User: What are we starting from, and how does the binder sit?

The target, a DUF5678 domain-containing protein from the Microgenomates group: MLIRVITMKDNTDKLIDKLLSGKAAKKYQGKQVVIIAGKAHILPDNDKASVELVNKLEKKYPKQIPHLLFVPRPETYIL

The starting antibody Fv: VH: EVQLVESGGGLVQPGGSLRLSCAASGFTVRGYVIHWVRQAPGKGLEWVAATFQLFSLTTYADSVKGRFTISADTSKNTAYLQMNSLRAEDTAVYYCARSSGEGNNHMGYWGQGTLVTVSS VL: DIQMTQSPSSLSASVGDRVTITCRASQSISYLLAWYQQKPGKAPKLLIYSASYLASGVPSRFSGSRSGTDFTLTISSLQPEDFATYYCQQSRYGYTFGQGTKVEIK

Here is the predicted structure of the unmutated complex.
């Protein structure tokens, strides 16, 4: 059990909670997002650019697991 | 129109091998998460494996690790499940599924399934 | 290893009833939960994603909610076409389905 592992898990969950709660900041709405090292990065609408960004982030954080997430627009939120 | 069509199911003896295919149309397999999900007769759904070819990401259920391999041939727009060392408990209908959009947390499109029977 | 426990395993209800199905995760999965409907001989159909977002083409009588590790699917007024088996599925740590809840005609 490592404190850093628990801390990174908590930050990732809090970020996912914020993005999926229906209260995500407008810049994330309707975007695909990669979460790594407790930070959210908007993927561009271009496959080549998205792969380049993810590769850059994996090199910067080589022991971190990237999480891919789509942030829904508020009009699709029911409750 | 998004479609997924599984094929390659059949009867196989324990210890045998079988390769399932998931032919996709209406989208490019490389850009979406492709899943295999199975359902034993009269039982619930069990996730088996997933691949996201664009990012070279592949994951497996513990029950199939080391025996099953998920892959894709992007030129044929087809995903595969290679199943080795088959056991009776692998008997199931096997579905392939695609994520709803380029999002990757849920399975919005499903094929009709292909039956695999592992029996002596 | 994430366990997803659905309750009840089955229920009987009448057309027009409010139906509630619960899914409990063995640990936090954030909002990364989906609900599926399956009819006999058919592939599953996505109803709810990210705990509370309605999938395209799904009637608004379906809704989902989260309280901690407890997730609820609600059908506000059951229709004849809603008699089916319902599955939850987590996607925070791999992919795990609940065991299913069969909704039957009373």
């Amino acid at each position: 059990m490592l404190i850093r592992v628990i801390t990174m898990k908590d930050n990732t969950d809090k970020l996912i909670d914020k993005l999926l709660s229906g209260k995500a900041a407008k810049k994330y709405q309707g975007k695909q997002v990669v979460i790594i090292a407790g930070k959210a990065h908007i993927l561009p609408d271009n496959d080549k650019a998205s792969v380049e960004l993810v590769n850059k982030l994996e090199k910067k954080y080589p022991k971190q697991i990237p999480h891919l997430l789509f942030v829904p627009r508020p009009e699709t939120y029911i409750l | 129109e998004v479609q997924l069509v599984e094929s390659g199911g059949g009867l196989v003896q324990p210890g045998g091998s079988l390769r399932l295919s998931c032919a996709a149309s209406g989208f490019t397999v490389r850009g979406y998460v492709i899943h295999w999900v199975r359902q034993a007769p009269g039982k619930g759904l069990e996730w088996v494996a997933a691949t996201f070819q664009l990012f070279s990401l592949t994951t497996y259920a513990d029950s199939v690790k080391g025996r099953f391999t998920i892959s894709a041939d992007t030129s044929k727009n087809t995903a595969y499940l290679q199943m080795n060392s088959l056991r009776a408990e692998d008997t199931a209908v096997y579905y392939c599924a695609r994520s709803s959009g380029e999002g990757n947390n849920h399975m919005g499109y499903w094929g009709q399934g292909t039956l695999v029977t592992v029996s002596s | 290893d994430i366990q997803m426990t659905q309750s009840p395993s089955s229920l009987s209800a009448s057309v027009g009833d409010r139906v509630t199905i619960t899914c409990r995760a063995s640990q936090s999965i954030s909002y990364l939960l989906a609900w599926y409907q399956q009819k006999p001989g058919k592939a599953p159909k996505l109803l709810i994603y990210s705990a509370s977002y309605l999938a395209s083409g799904v009637p608004s009588r379906f809704s989902g909610s989260r309280s901690g590790t407890d997730f609820t699917l609600t059908i506000s007024s059951l229709q004849p076409e809603d008699f089916a088996t319902y599955y939850c599925q987590q996607s925070r740590y791999g992919y795990t389905f609940g065991q299913g809840t069969k909704v039957e005609i009373k």

Model: All structures and binding outcomes here are computed by a model, not measured. Numbering runs sequentially along each chain.

Heavy-chain Phe52, Leu54 and Phe55 cover a largely hydrophobic target patch around Val51, Val54 and Leu68. The light chain lies along the target helix bearing Ile16 and Leu20, where light-chain Arg66 and Arg92 form salt bridges with target Asp17 and Asp13, respectively.

User: Take threonine in place of light-chain Ser50 and methionine in place of light-chain Tyr93. Is that preferred over the start?

Model: No, predicted binding is about equal, so the start stays. Threonine touches target Leu20 as serine does, while methionine gives up tyrosine's faint contact with target Lys9 and Asp13. Hydrogen bonds from heavy-chain Glu102 and light-chain Tyr53 also disappear, at no evident net cost.

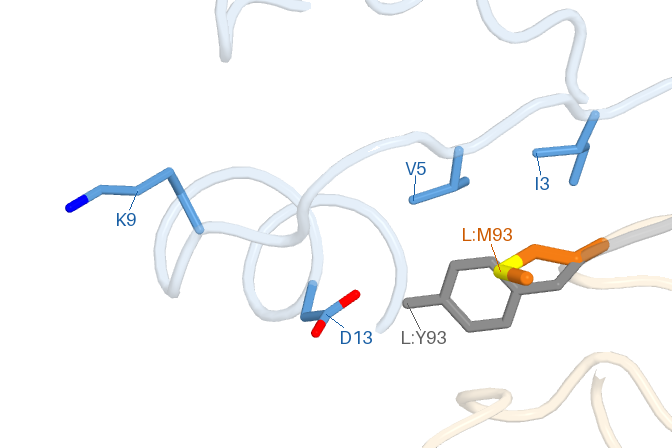
Methionine in place of light-chain Tyr93 near target Lys9 and Asp13, with the old side chain gray, the new one orange and target residues blue. Here and below, any dashes link polar atoms that lie close in one sampled model; the text follows the consensus of the predictions, so the two can differ.

User: Which way does affinity move with histidine in place of heavy-chain Leu54 and leucine in place of light-chain Tyr49?

Model: Sharply downward, by prediction. Leu54 rests on target Asp47 and Val51, and framework Tyr49 on target Pro72. The variant has no reliable pose, and either substitution could be responsible.

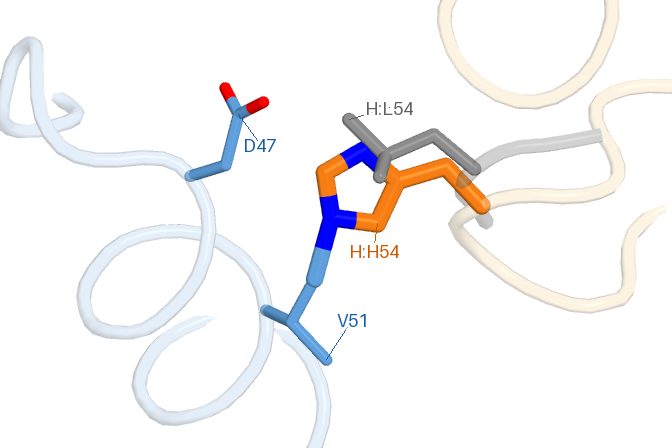
Histidine in place of heavy-chain Leu54, with target Asp47 and Val51.

User: Better, worse or tied: isoleucine in place of heavy-chain Asn105 and serine in place of light-chain Tyr49?

Model: Far worse in the model, which cannot place the binder with confidence. Asn105 only grazes the target strand from Leu68 to Phe70. Replacing Tyr49 again suggests its ring matters against target Pro72, though neither variant isolates it.

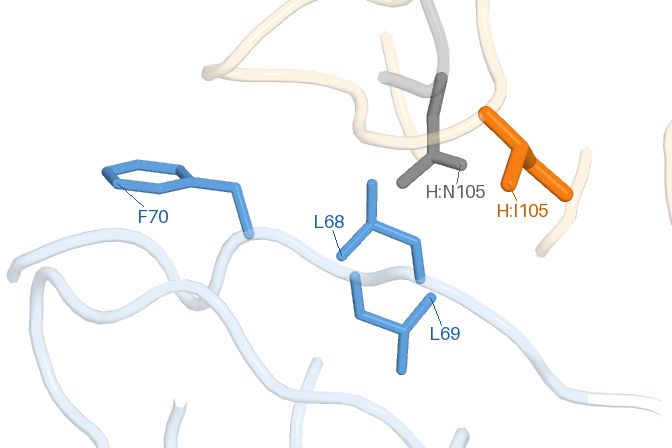
Isoleucine in place of heavy-chain Asn105, with target Leu68, Leu69 and Phe70.

User: Would glycine in place of heavy-chain Leu54 and proline in place of light-chain Arg92 be preferred?

Model: No, the start is predicted to bind far better, and the variant's pose is uncertain. Glycine removes the side chain covering target Val51. Proline cannot reproduce arginine's salt bridge to target Asp13, and it constrains the loop.

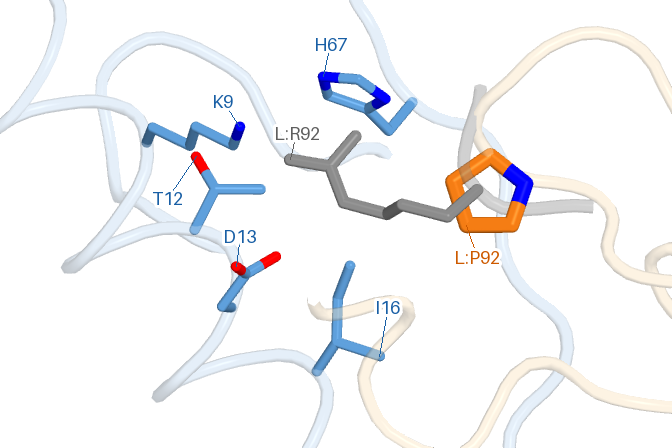
Proline in place of light-chain Arg92, overlaid on the earlier pose near target Asp13 and Ile16.

User: Where does affinity go with leucine in place of heavy-chain Phe55 and phenylalanine in place of light-chain Tyr31?

Model: The predicted affinity falls, and no dependable pose emerges. Phe55 spans target Ser50, Val51, Val54 and Leu68, which a smaller leucine may cover less well. Tyr31, lying on target Asp17 and Leu20, loses its hydroxyl too, so the cause is unresolved.

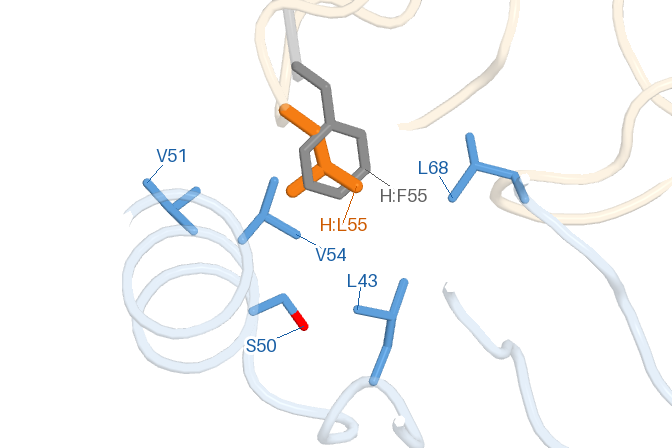
Leucine in place of heavy-chain Phe55, with target Val51, Val54 and Leu68.

User: How would you label tyrosine in place of light-chain Arg92, alone?

Model: Worse, as modelled. Arginine pairs with target Asp13 and leans on Ile16. Losing that charge pair plausibly hurts in this background, but without a trustworthy pose, tyrosine's contacts are unknown.

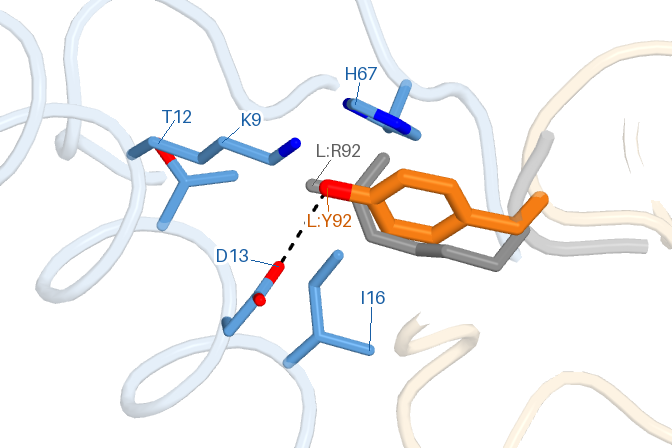
Tyrosine in place of light-chain Arg92, with target Lys9, Asp13 and Ile16.

User: Is phenylalanine in place of heavy-chain Leu54 preferable?

Model: No, the start is expected to bind better, and this pose is also unsettled. Phenylalanine keeps the hydrophobic character, so the spot beside target Asp47 and Val51 may need leucine's size and branched shape.

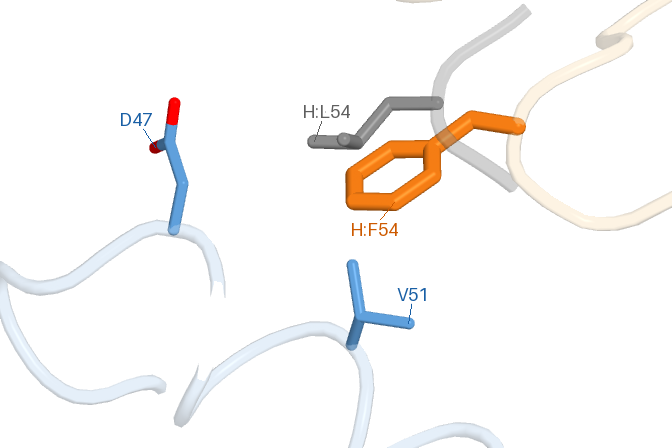
Phenylalanine in place of heavy-chain Leu54, with target Asp47 and Val51.

User: How does affinity shift with lysine in place of heavy-chain Gly31 and methionine in place of heavy-chain Leu57?

Model: Upward in the prediction, making this the best design so far. Where glycine makes no lasting contact, lysine forms a salt bridge with target Asp47. Methionine settles onto target Leu68, which leucine only brushes. Either could outweigh the contacts lost by heavy-chain Glu102 and Asn104.

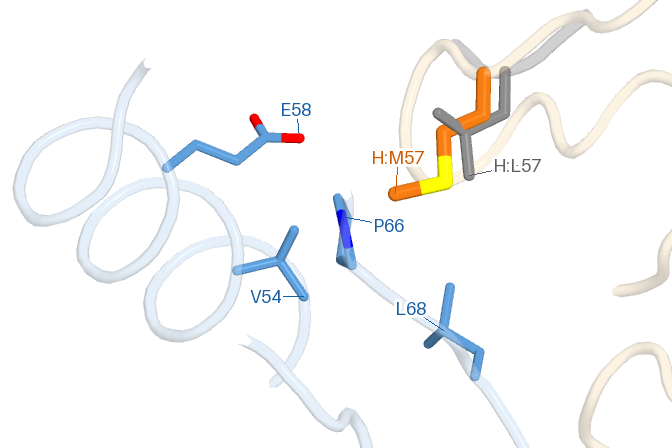
Methionine in place of heavy-chain Leu57, with target Pro66 and Leu68.

User: What label does leucine in place of light-chain Tyr31 get?

Model: Better, by prediction, and it carries forward. Leucine keeps tyrosine's contacts with target Asp17 and Leu20, and light-chain Ser30 gains a hydrogen bond to the backbone of target Asp13. A smaller side chain may let the loop sit closer to the helix.

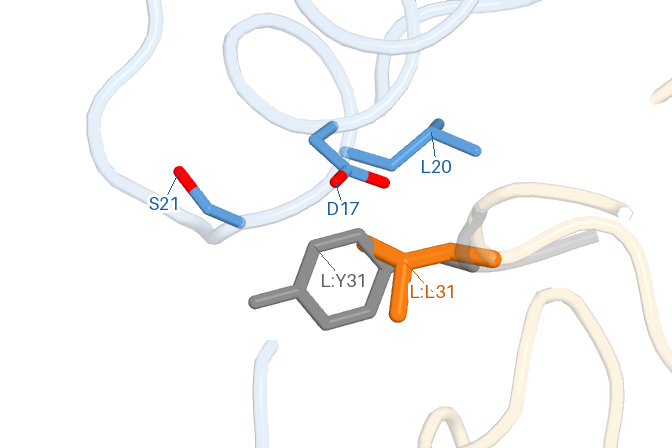
Leucine in place of light-chain Tyr31, with target Asp17, Leu20 and Ser21.

User: Would leucine in place of heavy-chain Lys31 and proline in place of heavy-chain Gln53 be favored?

Model: No, the best design so far has stronger predicted binding. Uncharged leucine loses the salt bridge and hardly reaches target Asp47. Neither glutamine nor proline holds a target contact, but proline could distort the loop carrying heavy-chain Leu54 and Phe55.

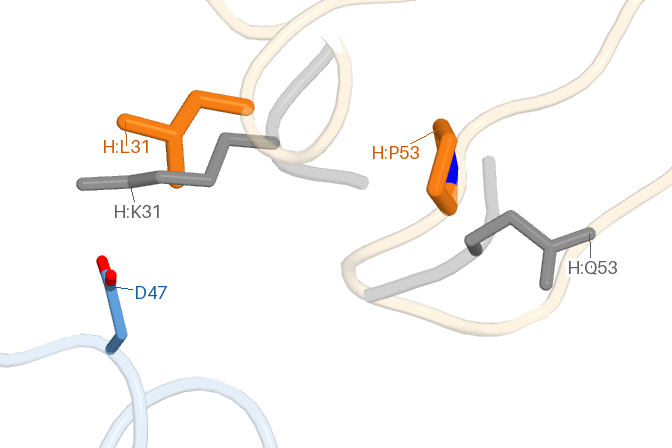
Leucine in place of heavy-chain Lys31 and proline in place of heavy-chain Gln53, with target Asp47.

User: Which direction for alanine in place of heavy-chain Asn104 and leucine in place of heavy-chain Asn105?

Model: Computed affinity goes down. The asparagines lightly touch the target around Gln32 and Leu68. Alanine loses contact, and leucine only skims target Leu68 and Leu69. These strands may prefer polar partners, though such faint contacts explain little.

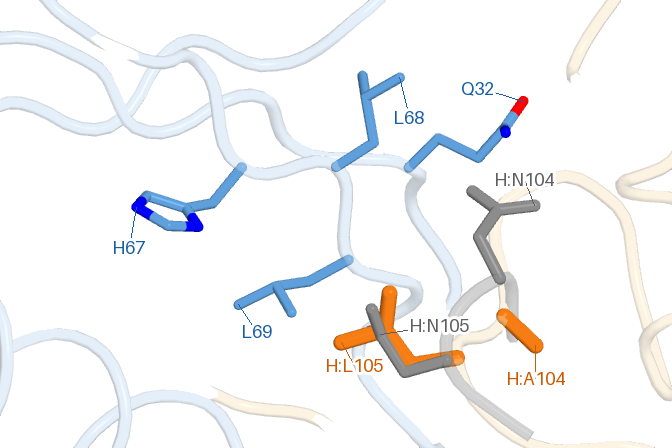
Alanine and leucine in place of heavy-chain Asn104 and Asn105, with target Gln32 and Leu68.

User: How do you rate aspartate in place of heavy-chain Gly101 and alanine in place of light-chain Ser30?

Model: Better in the model, so both are kept. Position 101 has no stable target contact either way. Alanine gives up serine's hydrogen bonds but still nestles against target Asp13 and Ile16. Heavy-chain Asn104 now hydrogen-bonds to target Gln32, and light-chain Arg92 to target His67, so the benefit may be indirect.

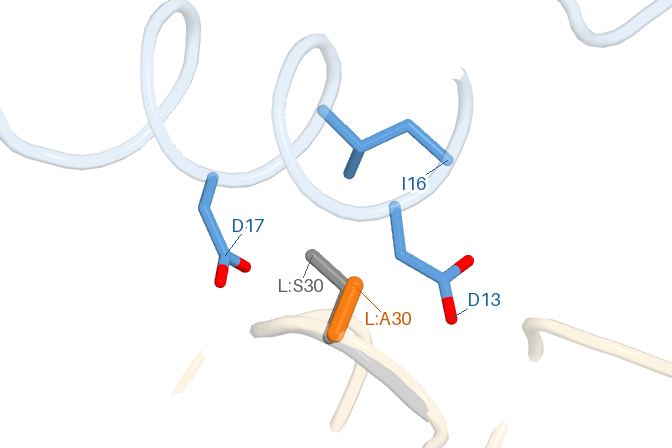
Alanine in place of light-chain Ser30, with target Asp13, Ile16 and Asp17.

User: Is asparagine in place of heavy-chain Lys31, with leucine in place of light-chain Ser50, preferred?

Model: No, neither design is predicted to bind better, and the substitutions are dropped. The salt bridge to target Asp47 goes. Leucine lies on target Leu20 and Pro72, where serine only grazes Leu20, but light-chain Leu32 and Tyr53 lose their packing on Leu20. Gains and losses may cancel.

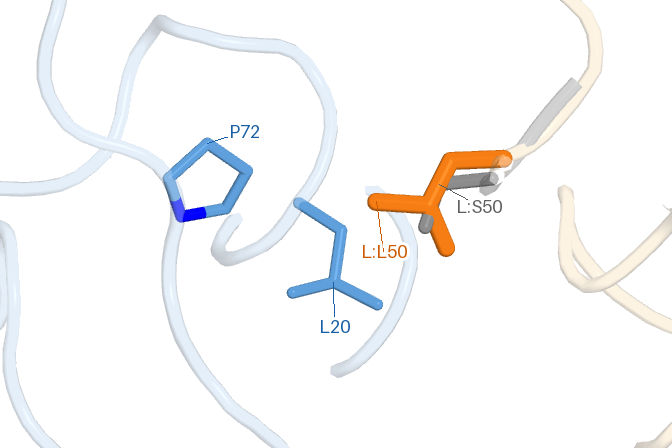
Leucine in place of light-chain Ser50, with target Leu20 and Pro72.

User: What happens to affinity with tyrosine in place of heavy-chain Leu54 and asparagine in place of heavy-chain Phe55?

Model: It drops steeply in the prediction, and the pose shifts. Tyrosine keeps target Val51 but loses Asp47. Small, polar asparagine retains none of phenylalanine's contacts with target Leu43, Ser50, Val51, Val54 and Leu68. New backbone hydrogen bonds elsewhere apparently cannot replace that hydrophobic cover.

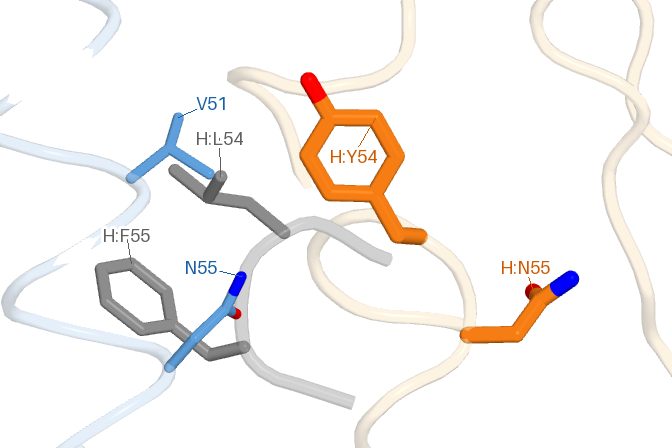
Tyrosine and asparagine in place of heavy-chain Leu54 and Phe55, with the old binder overlaid on the new pose near target Val51 and Asn55.

User: Better, worse or tied: threonine in place of heavy-chain Phe52 and lysine in place of light-chain Arg92?

Model: Predicted worse. Threonine loses phenylalanine's contact with target Leu68. Lysine preserves the salt bridge to target Asp13, but not arginine's packing on target Ile16 or hydrogen bond to His67. Keeping the charge does not rescue this pair.

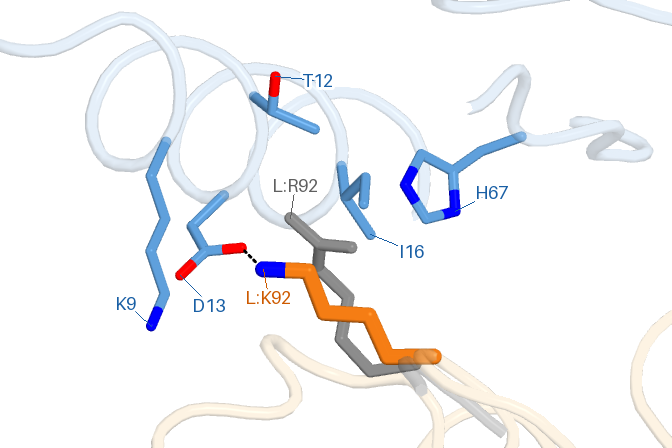
Lysine in place of light-chain Arg92, with target Asp13, Ile16 and His67.

User: Would histidine in place of heavy-chain Phe52 and tyrosine in place of light-chain Arg92 be preferred?

Model: Yes, predicted binding improves, giving a new best design so far. Histidine makes less contact with target Leu68, while heavy-chain Asn104 now leans on it. Tyrosine trades the salt bridge for hydrogen bonds to target Lys9 and Asp13, and lies against Ile16 and His67. Light-chain Tyr93 also reaches target Ile65. The same tyrosine hurts in the starting design, so its value seems to depend on histidine or the intervening substitutions.

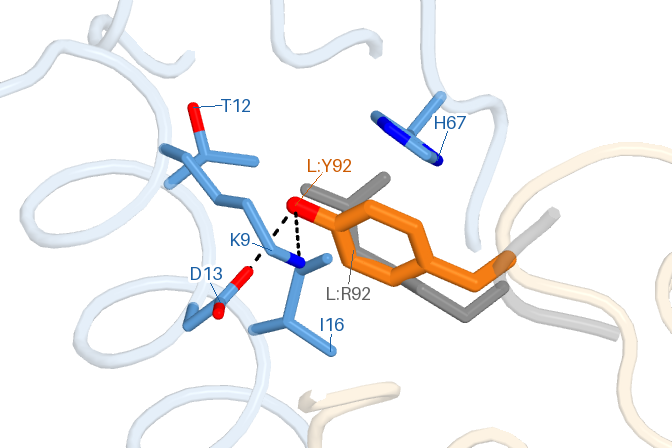
Tyrosine in place of light-chain Arg92, with target Lys9, Asp13, Ile16 and His67.

User: Which way does affinity go with arginine in place of heavy-chain Asn105 and phenylalanine in place of light-chain Leu31?

Model: Far downward, as computed, so neither is kept. Arginine retains asparagine's hydrogen bond to the backbone of target Leu68 and adds one to His67. Phenylalanine keeps target Asp17 and Leu20 but loses Ser21, while light-chain Ser28 and Ala30 lose contacts with target Lys9 and Asp13. The ring may displace the loop, though these changes hardly explain so large a fall.

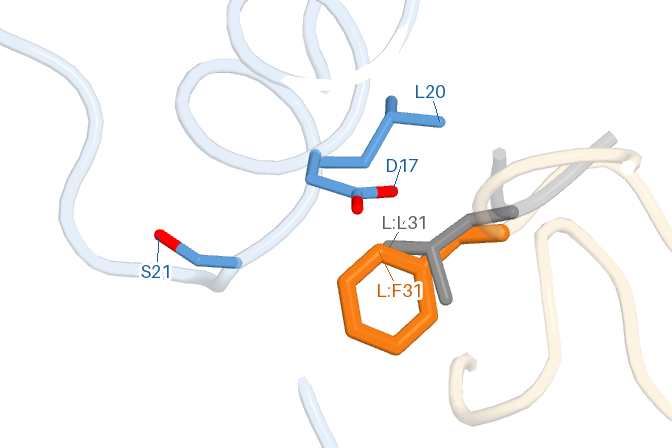
Phenylalanine in place of light-chain Leu31, with target Asp17, Leu20 and Ser21.

User: Which design comes out best overall?

Model: The one carrying heavy-chain Lys31, His52, Met57 and Asp101 with light-chain Ala30, Leu31 and Tyr92. It is predicted to bind far better than the start, with a confidently modelled interface.

Its sequence: VH: EVQLVESGGGLVQPGGSLRLSCAASGFTVRKYVIHWVRQAPGKGLEWVAATHQLFSMTTYADSVKGRFTISADTSKNTAYLQMNSLRAEDTAVYYCARSSDEGNNHMGYWGQGTLVTVSS VL: DIQMTQSPSSLSASVGDRVTITCRASQSIALLLAWYQQKPGKAPKLLIYSASYLASGVPSRFSGSRSGTDFTLTISSLQPEDFATYYCQQSYYGYTFGQGTKVEIK

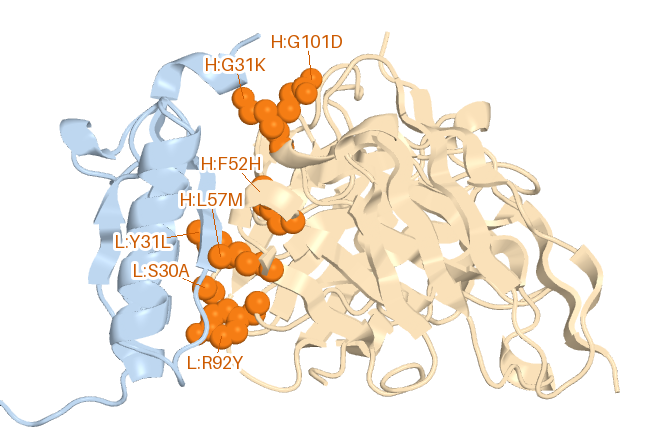
The final complex, with the target pale blue, the binder pale orange and side chains that differ from the start as orange spheres.

User: What does this target want from a binder?

Model: The predictions favor hydrophobic cover over target Val51, Val54 and Leu68, supplied by heavy-chain Leu54 and Phe55. Beside it, they favor polar heavy-chain Asn104 and Asn105 for hydrogen bonds to target Gln32 and the Leu68 backbone. Heavy-chain Lys31 complements target Asp47, although one variant holds level without it.

Along the target helix from Lys9 to Ser21, they favor compact nonpolar residues at light-chain 30 and 31, with light-chain Arg66 pairing with target Asp17. Light-chain 92 appears to need both polar contact with target Asp13 and packing on Ile16: arginine in the starting context, tyrosine in the final one.

They disfavor an aromatic ring at heavy-chain 54 or light-chain 31. Shrinking heavy-chain Phe55 or replacing light-chain Tyr49 or heavy-chain Asn105 also looks risky, though that evidence comes only from paired substitutions.